Q: The target is GTP cyclohydrolase from Secundilactobacillus kimchicus: MVNSLPGEMIDQVWFIIDNDLQGVFPLAKTLTFKLVNDNNRVRYNYYENESLVASFDTPFPYSSEIPEDVWAYDDGESQLILLPAESMQ

The starting binder is a nanobody, numbered sequentially along its chain: QVQLQESGGGLVQAGGSLRLSCAASGHTSSILVMGWFRQAPGKEREFVGAIYTASGYTSYADSVKDRFTISRDNAKNTVYLEMNNLKPEDTAVYYCAANDVVRFGSDPERYYDYWGQGTQVTVSS

Predicted structure:
């Protein structure tokens, strides 16, 4: 659920896409991230075809309640954050 | 494993130009980013610029922007650093670095796993 990911962490997904990934990688409509623990901080790991291709350090404190899998969908008209583990339950 | 070897360093007068080369060998198909760093005597190693293999996009430190250009020859697995309008403060050992993941953060040096041995550039006034 989007409400289980703090708003600033959602904003960080779009910041990464717009400022760090654009022009560096060819971007599909659905972009796959994993949010992992790195020394009690959240690290965003960006995947293409199940391969880790980019990684982003953040100052956000890590919590085990943070969903690991986060998908960003952007088709030019709609922008959505999807939490696949929750939708599969 | 990836091995990196720099070449092309030397002595050059201020205002001059120099081209450094970095040849990559080994498992080079996994490389997603190649970068240049430099270390002046008594200073910490600092980022100079990088090239991303998927797009060819380049980025540069502000201190060298507009004077340095990074390019890549994919057929030879070689990255170049074209340095123009050189200044005495550009004097340093220049290192080539590479990684199989593009990492973003406050300390870019820690995000490169493969390093060359360095080549000396000396800019005389």
């Amino acid at each position: 659920m989007v409400n289980s990911l703090p708003g600033e962490m959602i904003d960080q997904v779009w910041f990464i896409i717009d400022n760090d990934l654009q022009g560096v990688f060819p971007l599909a409509k659905t972009l796959t991230f994993k949010l992992v623990n790195d020394n009690n901080r959240v690290r965003y790991n960006y995947y293409e075809n199940e391969s880790l291709v980019a990684s982003f350090d953040t100052p956000f404190p890590y919590s085990s309640e943070i969903p690991e899998d986060v998908w960003a969908y952007d088709d030019g008209e709609s922008q959505l954050i999807l939490l696949p583990a929750e939708s599969m339950q | 494993q990836v091995q990196l070897q720099e070449s092309g360093g030397g002595l050059v007068q201020a205002g001059g130009s120099l081209r450094l080369s970095c040849a990559a060998s080994g498992h080079t198909s996994s490389i997603l980013v190649m970068g240049w760093f430099r270390q002046a005597p008594g200073k910490e190693r600092e980022f100079v610029g990088a090239i991303y293999t998927a797009s060819g996009y380049t980025s540069y430190a502000d201190s060298v922007k507009d004077r340095f250009t990074i390019s890549r020859d994919n057929a030879k697995n070689t990255v170049y650093l074209e340095m123009n309008n050189l200044k005495p403060e550009d004097t340093a050992v220049y290192y080539c670095a590479a990684n199989d993941v593009v990492r973003f953060g406050s300390d870019p040096e820690r995000y490169y796993d493969y390093w060359g041995q360095g080549t000396q550039v000396t800019v005389s006034s």

Where do they meet?

A: The site comprises a target strand from L52 to D57, a loop from G23 to P26, and D20 on a helix. The binder's CDR3 pairs with the strand through backbone hydrogen bonds from V102 and F104. In CDR2, binder Y52, S55 and Y57 gather around target V24, while L32 in CDR1 rests on target V53. All structures and effects here come from comparing computed models, not from measurements.

Q: What does F104R do to the binder?

A: It underperforms the starting design in silico. F104 lies against target D20 and F56, and with arginine the binder has no reliable placement. A flexible, charged side chain may be a poor substitute for the ring, even beside an aspartate.

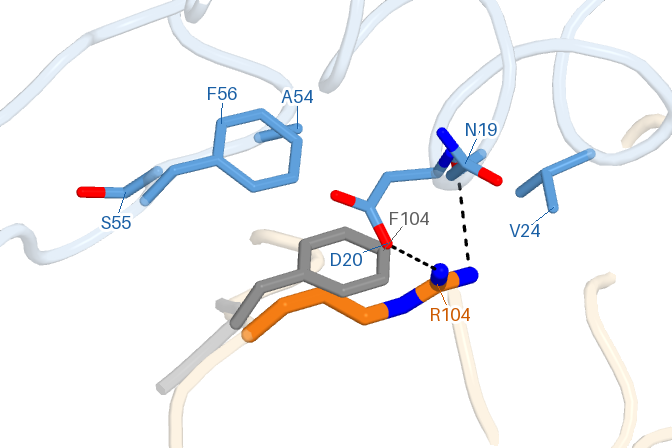
F104R near target D20 and F56, with the old side chain gray, the new one orange and target residues blue. In every panel, a dashed line is a polar contact in that particular model; the text follows the consensus of the predictions, so the two can differ.

Q: And Y52E/R103K?

A: This mutant is expected to be a weaker binder than the start. Binder Y52 normally covers target V24, and R103 sits near the like-charged target R43. The new complex is too uncertain to show which edit matters.

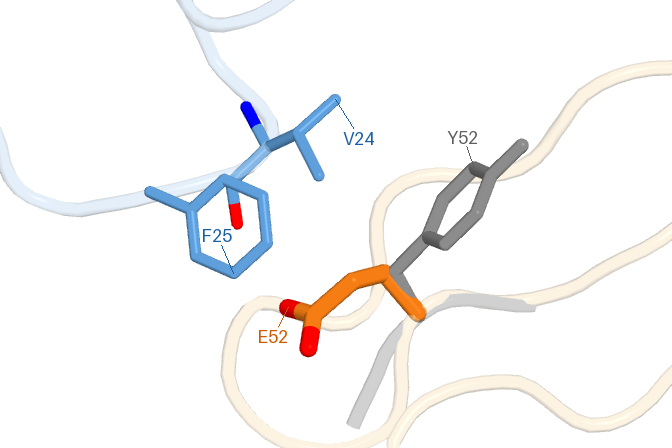
Y52E laid onto the earlier pose, beside target V24 and F25.

Q: What about S55T in CDR2?

A: It outperforms the start by a wide margin in silico and becomes the current lead. Threonine keeps serine's hydrogen bonds to the backbone of target G23 and V24, and extends its packing from V24 to G23 and F25. Binder Y57 also gains contact with G23. The added methyl group seems to fill space against the loop while the hydroxyl stays engaged.

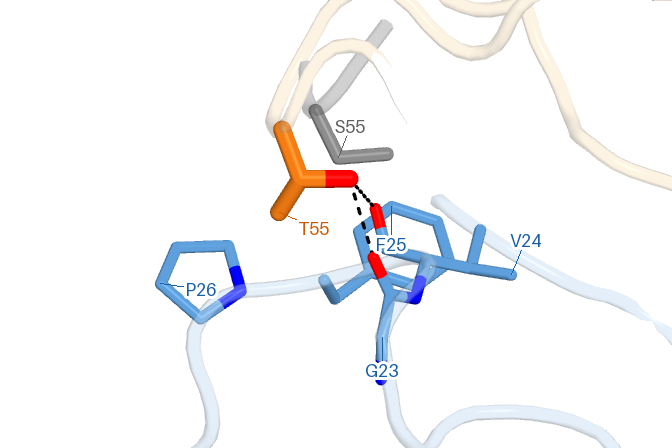
S55T beside target G23, V24, F25 and P26.

Q: How does adding G56D/Y111T compare?

A: A stronger binder is expected, and both edits join the current lead. Neither position holds a steady target contact before or after; the starting hydrogen bond from Y111 to target D57 is already absent in the S55T design. The contacts leave this gain unexplained.

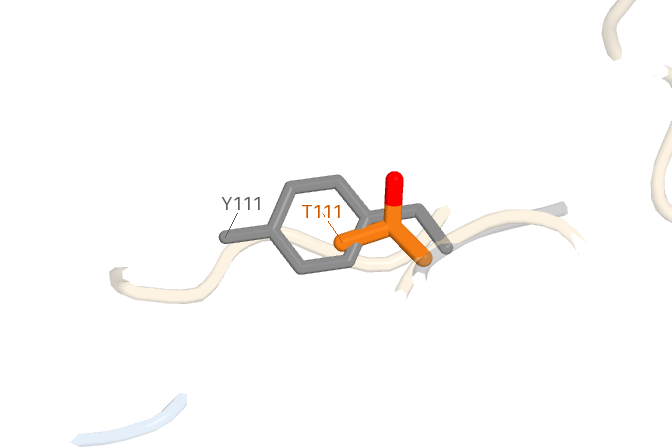
Y111T, with no target residue close enough to draw.

Q: What happens with V102N/G105D?

A: The pair falls far below the current lead in silico, with no dependable binding arrangement. V102 nestles against target F25 and A54, and G105 grazes target D57. Asparagine may be too polar for that patch, or the new aspartate may repel D57.

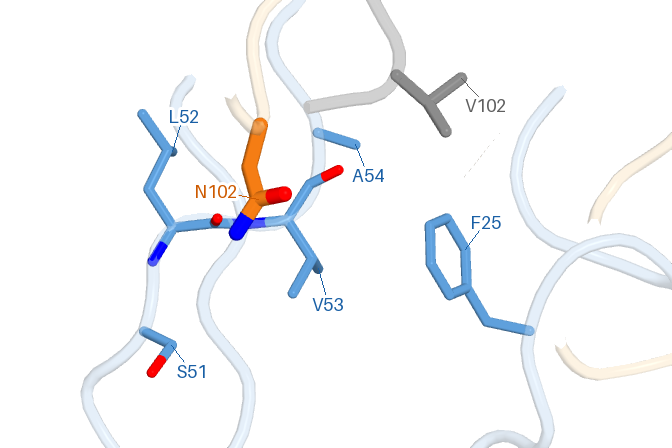
V102N laid onto the earlier pose, near target F25, V53 and A54.

Q: And R103A alone?

A: It underperforms in silico. Arginine and alanine both only brush target S55, but neighboring binder V102 loses its packing against target A54. The cost may therefore be indirect, through how CDR3 sits.

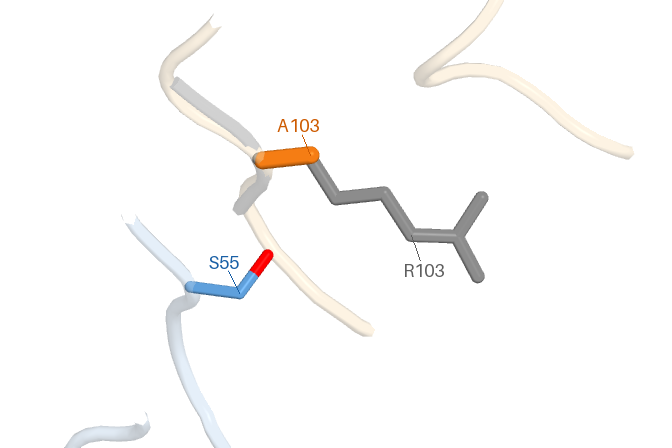
R103A beside target S55.

Q: How does T55S/F104L fare?

A: It is expected to be a much weaker binder. Serine keeps the hydrogen bonds but gives up packing against target G23 and F25, and binder Y57 loses G23. Leucine retains phenylalanine's contacts, while binder R103 approaches the like-charged target R43. Undoing the earlier threonine gain probably contributes, though leucine's share is unknown.

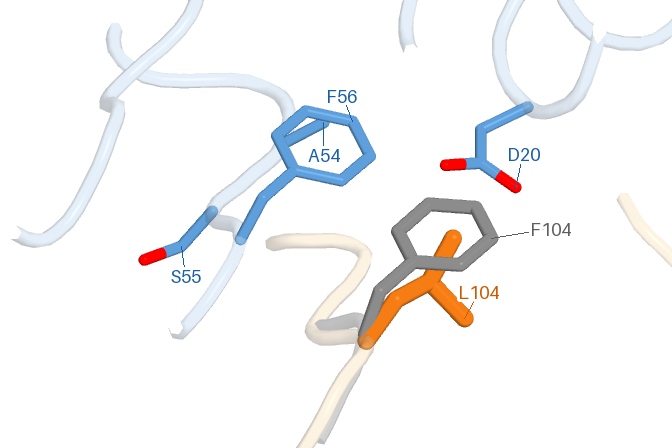
F104L near target D20 and F56.

Q: What about L32I/G105P?

A: This mutant underperforms the current lead in silico. Isoleucine keeps target V53 and adds F25, while proline, like glycine, only skims target D57. Binder T55 loses its packing against target G23, so a contact gained in one place comes with a loss in another.

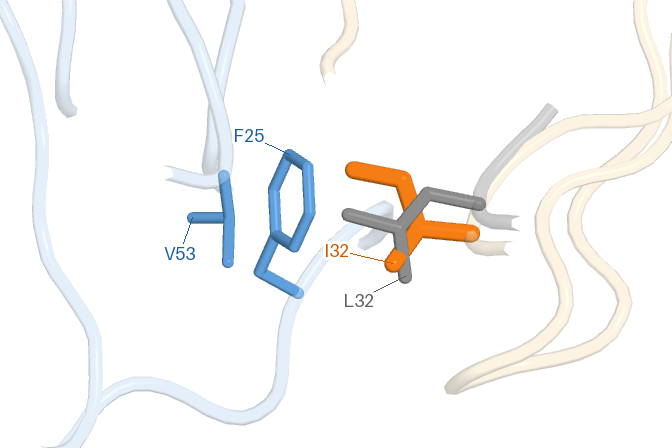
L32I beside target F25 and V53.

Q: What does V102Y do?

A: Much weaker binding is predicted, and the binder cannot be placed with confidence. Valine fits against target F25 and A54 while its backbone bonds to target V53 and S55. Tyrosine is probably too bulky to allow that close strand pairing.

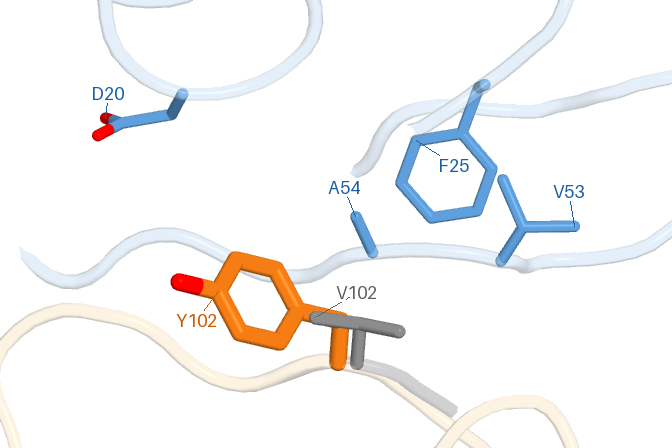
V102Y near target D20, F25, V53 and A54.

Q: And L32R?

A: It performs about the same in silico, so the current lead keeps leucine. Arginine still lies against target V53 and adds a hydrogen bond to the backbone of target L52, while binder Y57 loses target G23. Its long aliphatic stem may stand in for leucine.

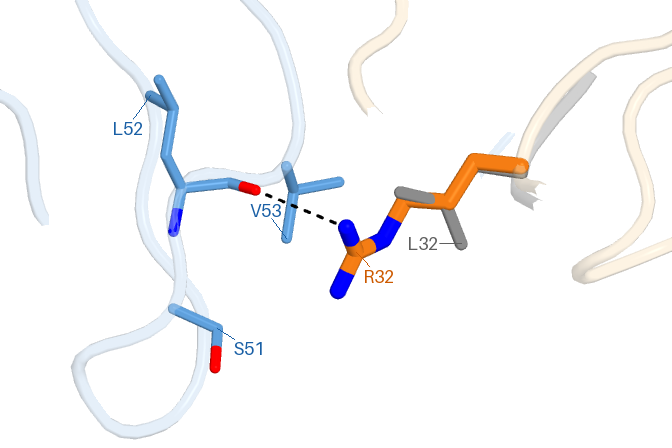
L32R beside target S51, L52 and V53.

Q: What comes of F104Y/G105K?

A: It underperforms heavily in silico. Tyrosine keeps phenylalanine's contacts and adds a hydrogen bond to the backbone of target D20, while lysine hardly reaches target D57. The binder shifts, however, and its Y57 loses target G23. Either edit could be disturbing the overall fit.

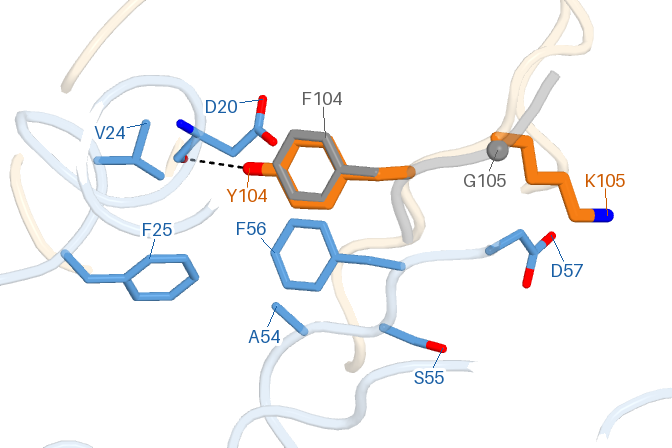
F104Y/G105K near target D20, F56 and D57.

Q: How about T55A?

A: Expect a far weaker binder. Alanine still touches target V24 but loses the hydrogen bonds to the loop and the packing against G23 and F25. Binder A54 picks up target F25, and R103 forms a salt bridge with target D57 while nearing target R43. These changes apparently cannot replace threonine's hold on the loop.

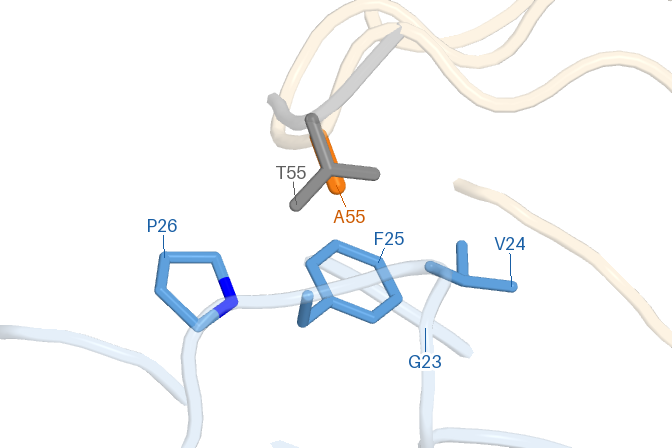
T55A beside target G23, V24 and F25.

Q: And L32N/T55S?

A: In silico, it underperforms the current lead. Asparagine trades leucine's packing against target V53 for glancing contact with V53 and F25. Serine again loses packing against target G23 and F25, and binder Y57 loses G23, although binder A54 gains F25. Both edits remove nonpolar surface, which may explain the decline.

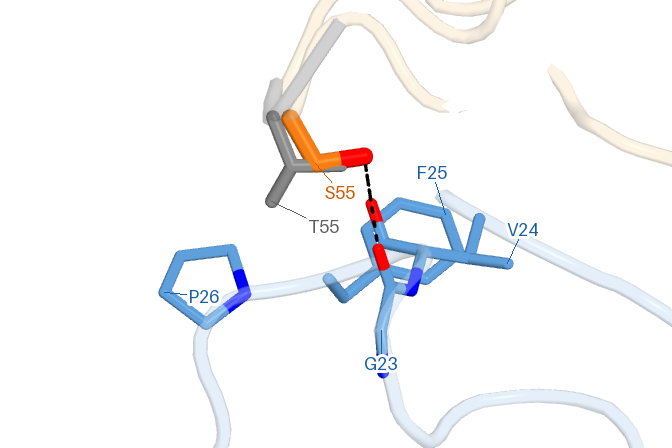
T55S beside target G23, V24 and F25.

Q: What is the effect of F104H/S106P?

A: This mutant outperforms in silico and becomes the current lead. Histidine preserves the packing against target D20 and F56 and the backbone bonds to target S55 and D57. Proline lightly touches D57, where serine has no steady contact. A polar ring may suit D20, or proline may stiffen CDR3, but neither edit is seen alone.

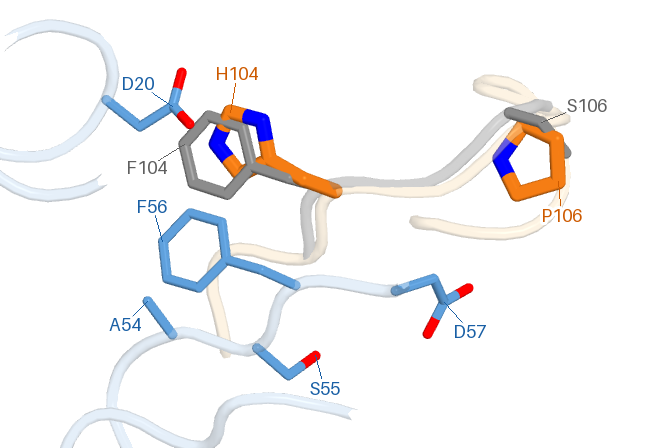
F104H/S106P near target D20, F56 and D57.

Q: From there, what does T55S/R103P do?

A: It is expected to bind much more weakly, and no trustworthy pose emerges. Serine removes the methyl group from beside the target loop. R103 makes only slight contact with target S55, but proline there could distort the backbone between the strand-pairing binder residues V102 and H104.

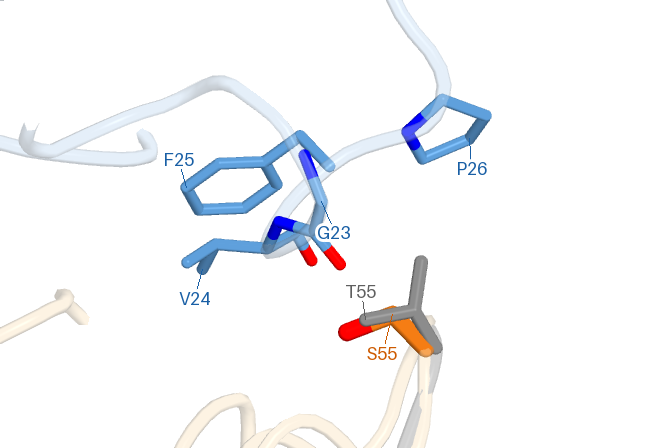
T55S laid onto the earlier pose, beside target G23 to P26.

Q: What about T55V/Y57E?

A: It underperforms by a large margin in silico. Valine has threonine's shape without the hydroxyl, so it contacts target V24, F25 and P26 but loses the hydrogen bonds. Glutamate keeps target G23 and loses V24. Binder V101 and V102 gain contact with target V53 and V24 respectively, but H104 loses its backbone bond to target D57.

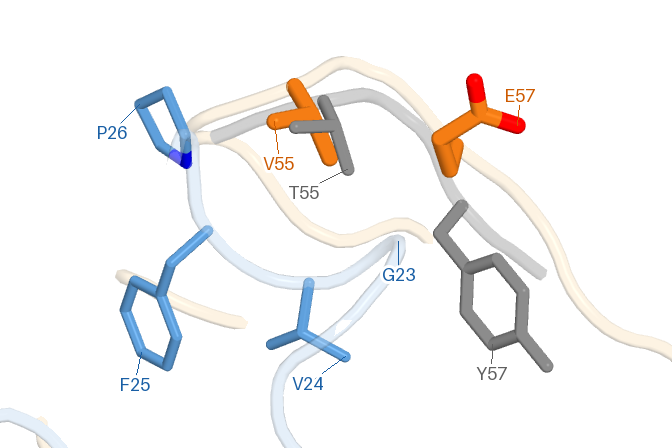
T55V/Y57E beside target G23, V24, F25 and P26.

Q: And Y52D/T55I?

A: A much weaker binder is predicted, in a different pose. Both positions leave target V24: aspartate hydrogen-bonds to target T30 and contacts W71, and isoleucine rests on T30. Losing the aromatic ring and threonine's hydroxyl together may release CDR2 from its original site.

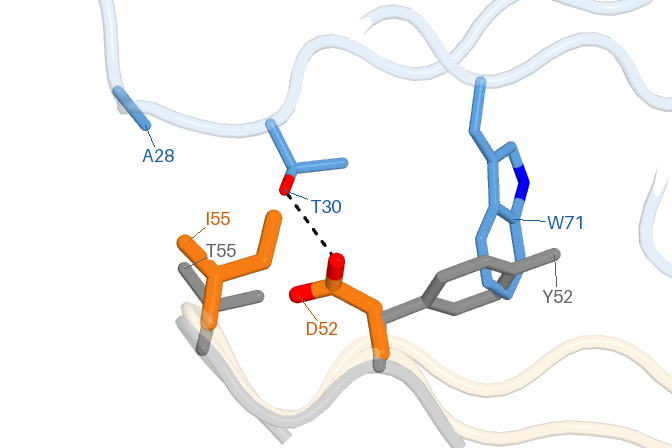
Y52D/T55I near target A28, T30 and W71, with the old binder laid onto the new pose.

Q: How does V102P/G105F compare?

A: It greatly underperforms the current lead in silico, and its placement is uncertain. Proline lacks the backbone NH that valine can offer the target strand, so it probably disrupts the pairing. Phenylalanine may also crowd the space near target D57.

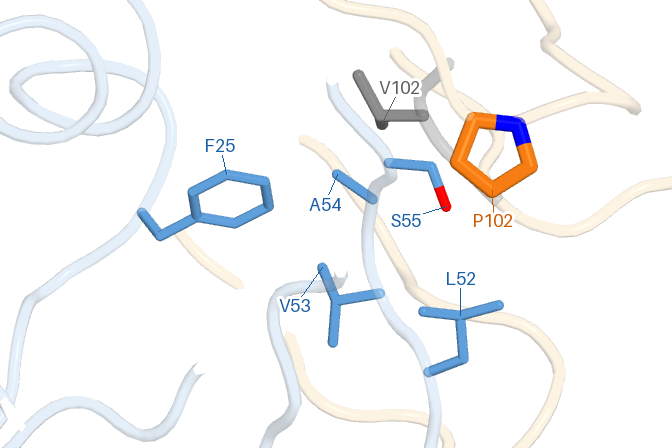
V102P near target F25, V53, A54 and S55.

Q: What happens with T55V/V101Y?

A: This mutant is expected to be a far weaker binder. Valine loses the loop hydrogen bonds and keeps only target V24, and binder Y57 loses target G23. Tyrosine retains target L52 but exchanges target A54 for V53 and S55. Binder R103 gains a salt bridge with target D57. The missing hydroxyl at binder position 55 is a plausible cause, though tyrosine may contribute.

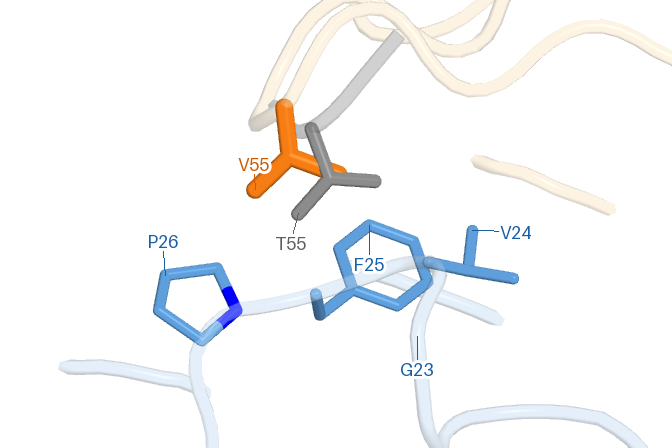
T55V beside target G23, V24 and F25.

Q: Which design is best overall?

A: The one carrying S55T/G56D/F104H/S106P/Y111T, which far outperforms the start in silico and has a confidently predicted interface. Its sequence is: QVQLQESGGGLVQAGGSLRLSCAASGHTSSILVMGWFRQAPGKEREFVGAIYTATDYTSYADSVKDRFTISRDNAKNTVYLEMNNLKPEDTAVYYCAANDVVRHGPDPERTYDYWGQGTQVTVSS

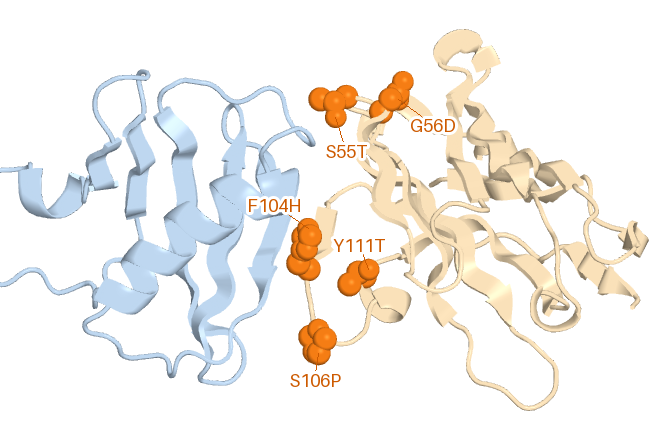
The final complex, with the target pale blue, the binder pale orange and side chains that differ from the start as orange spheres.

Q: What does this target want from a binder?

A: The predictions favor a hold on both the loop and the strand. At the loop, they favor threonine at binder position 55, which combines hydrogen bonds to the backbone of target G23 and V24 with packing that reaches F25. Binder Y52, A54 and Y57 supply the surrounding contacts.

Along the strand, they favor backbone pairing through binder positions 102 and 104. That means a compact, nonpolar valine at 102, against target F25 and A54, and a ring at 104, against target D20 and F56: phenylalanine or, with P106, histidine. Binder V101 adds packing against target L52 and A54, arginine is preferred at 103, and leucine or arginine at 32 can cover target V53.

They disfavor replacing binder T55, or placing tyrosine at 102 or arginine at 104. Asparagine at 102, proline at 102 or 103, and replacements for G105 also look risky, though these appear only alongside other edits. An extra hydrogen bond or salt bridge is no assurance of stronger predicted binding when the fit against the loop loosens.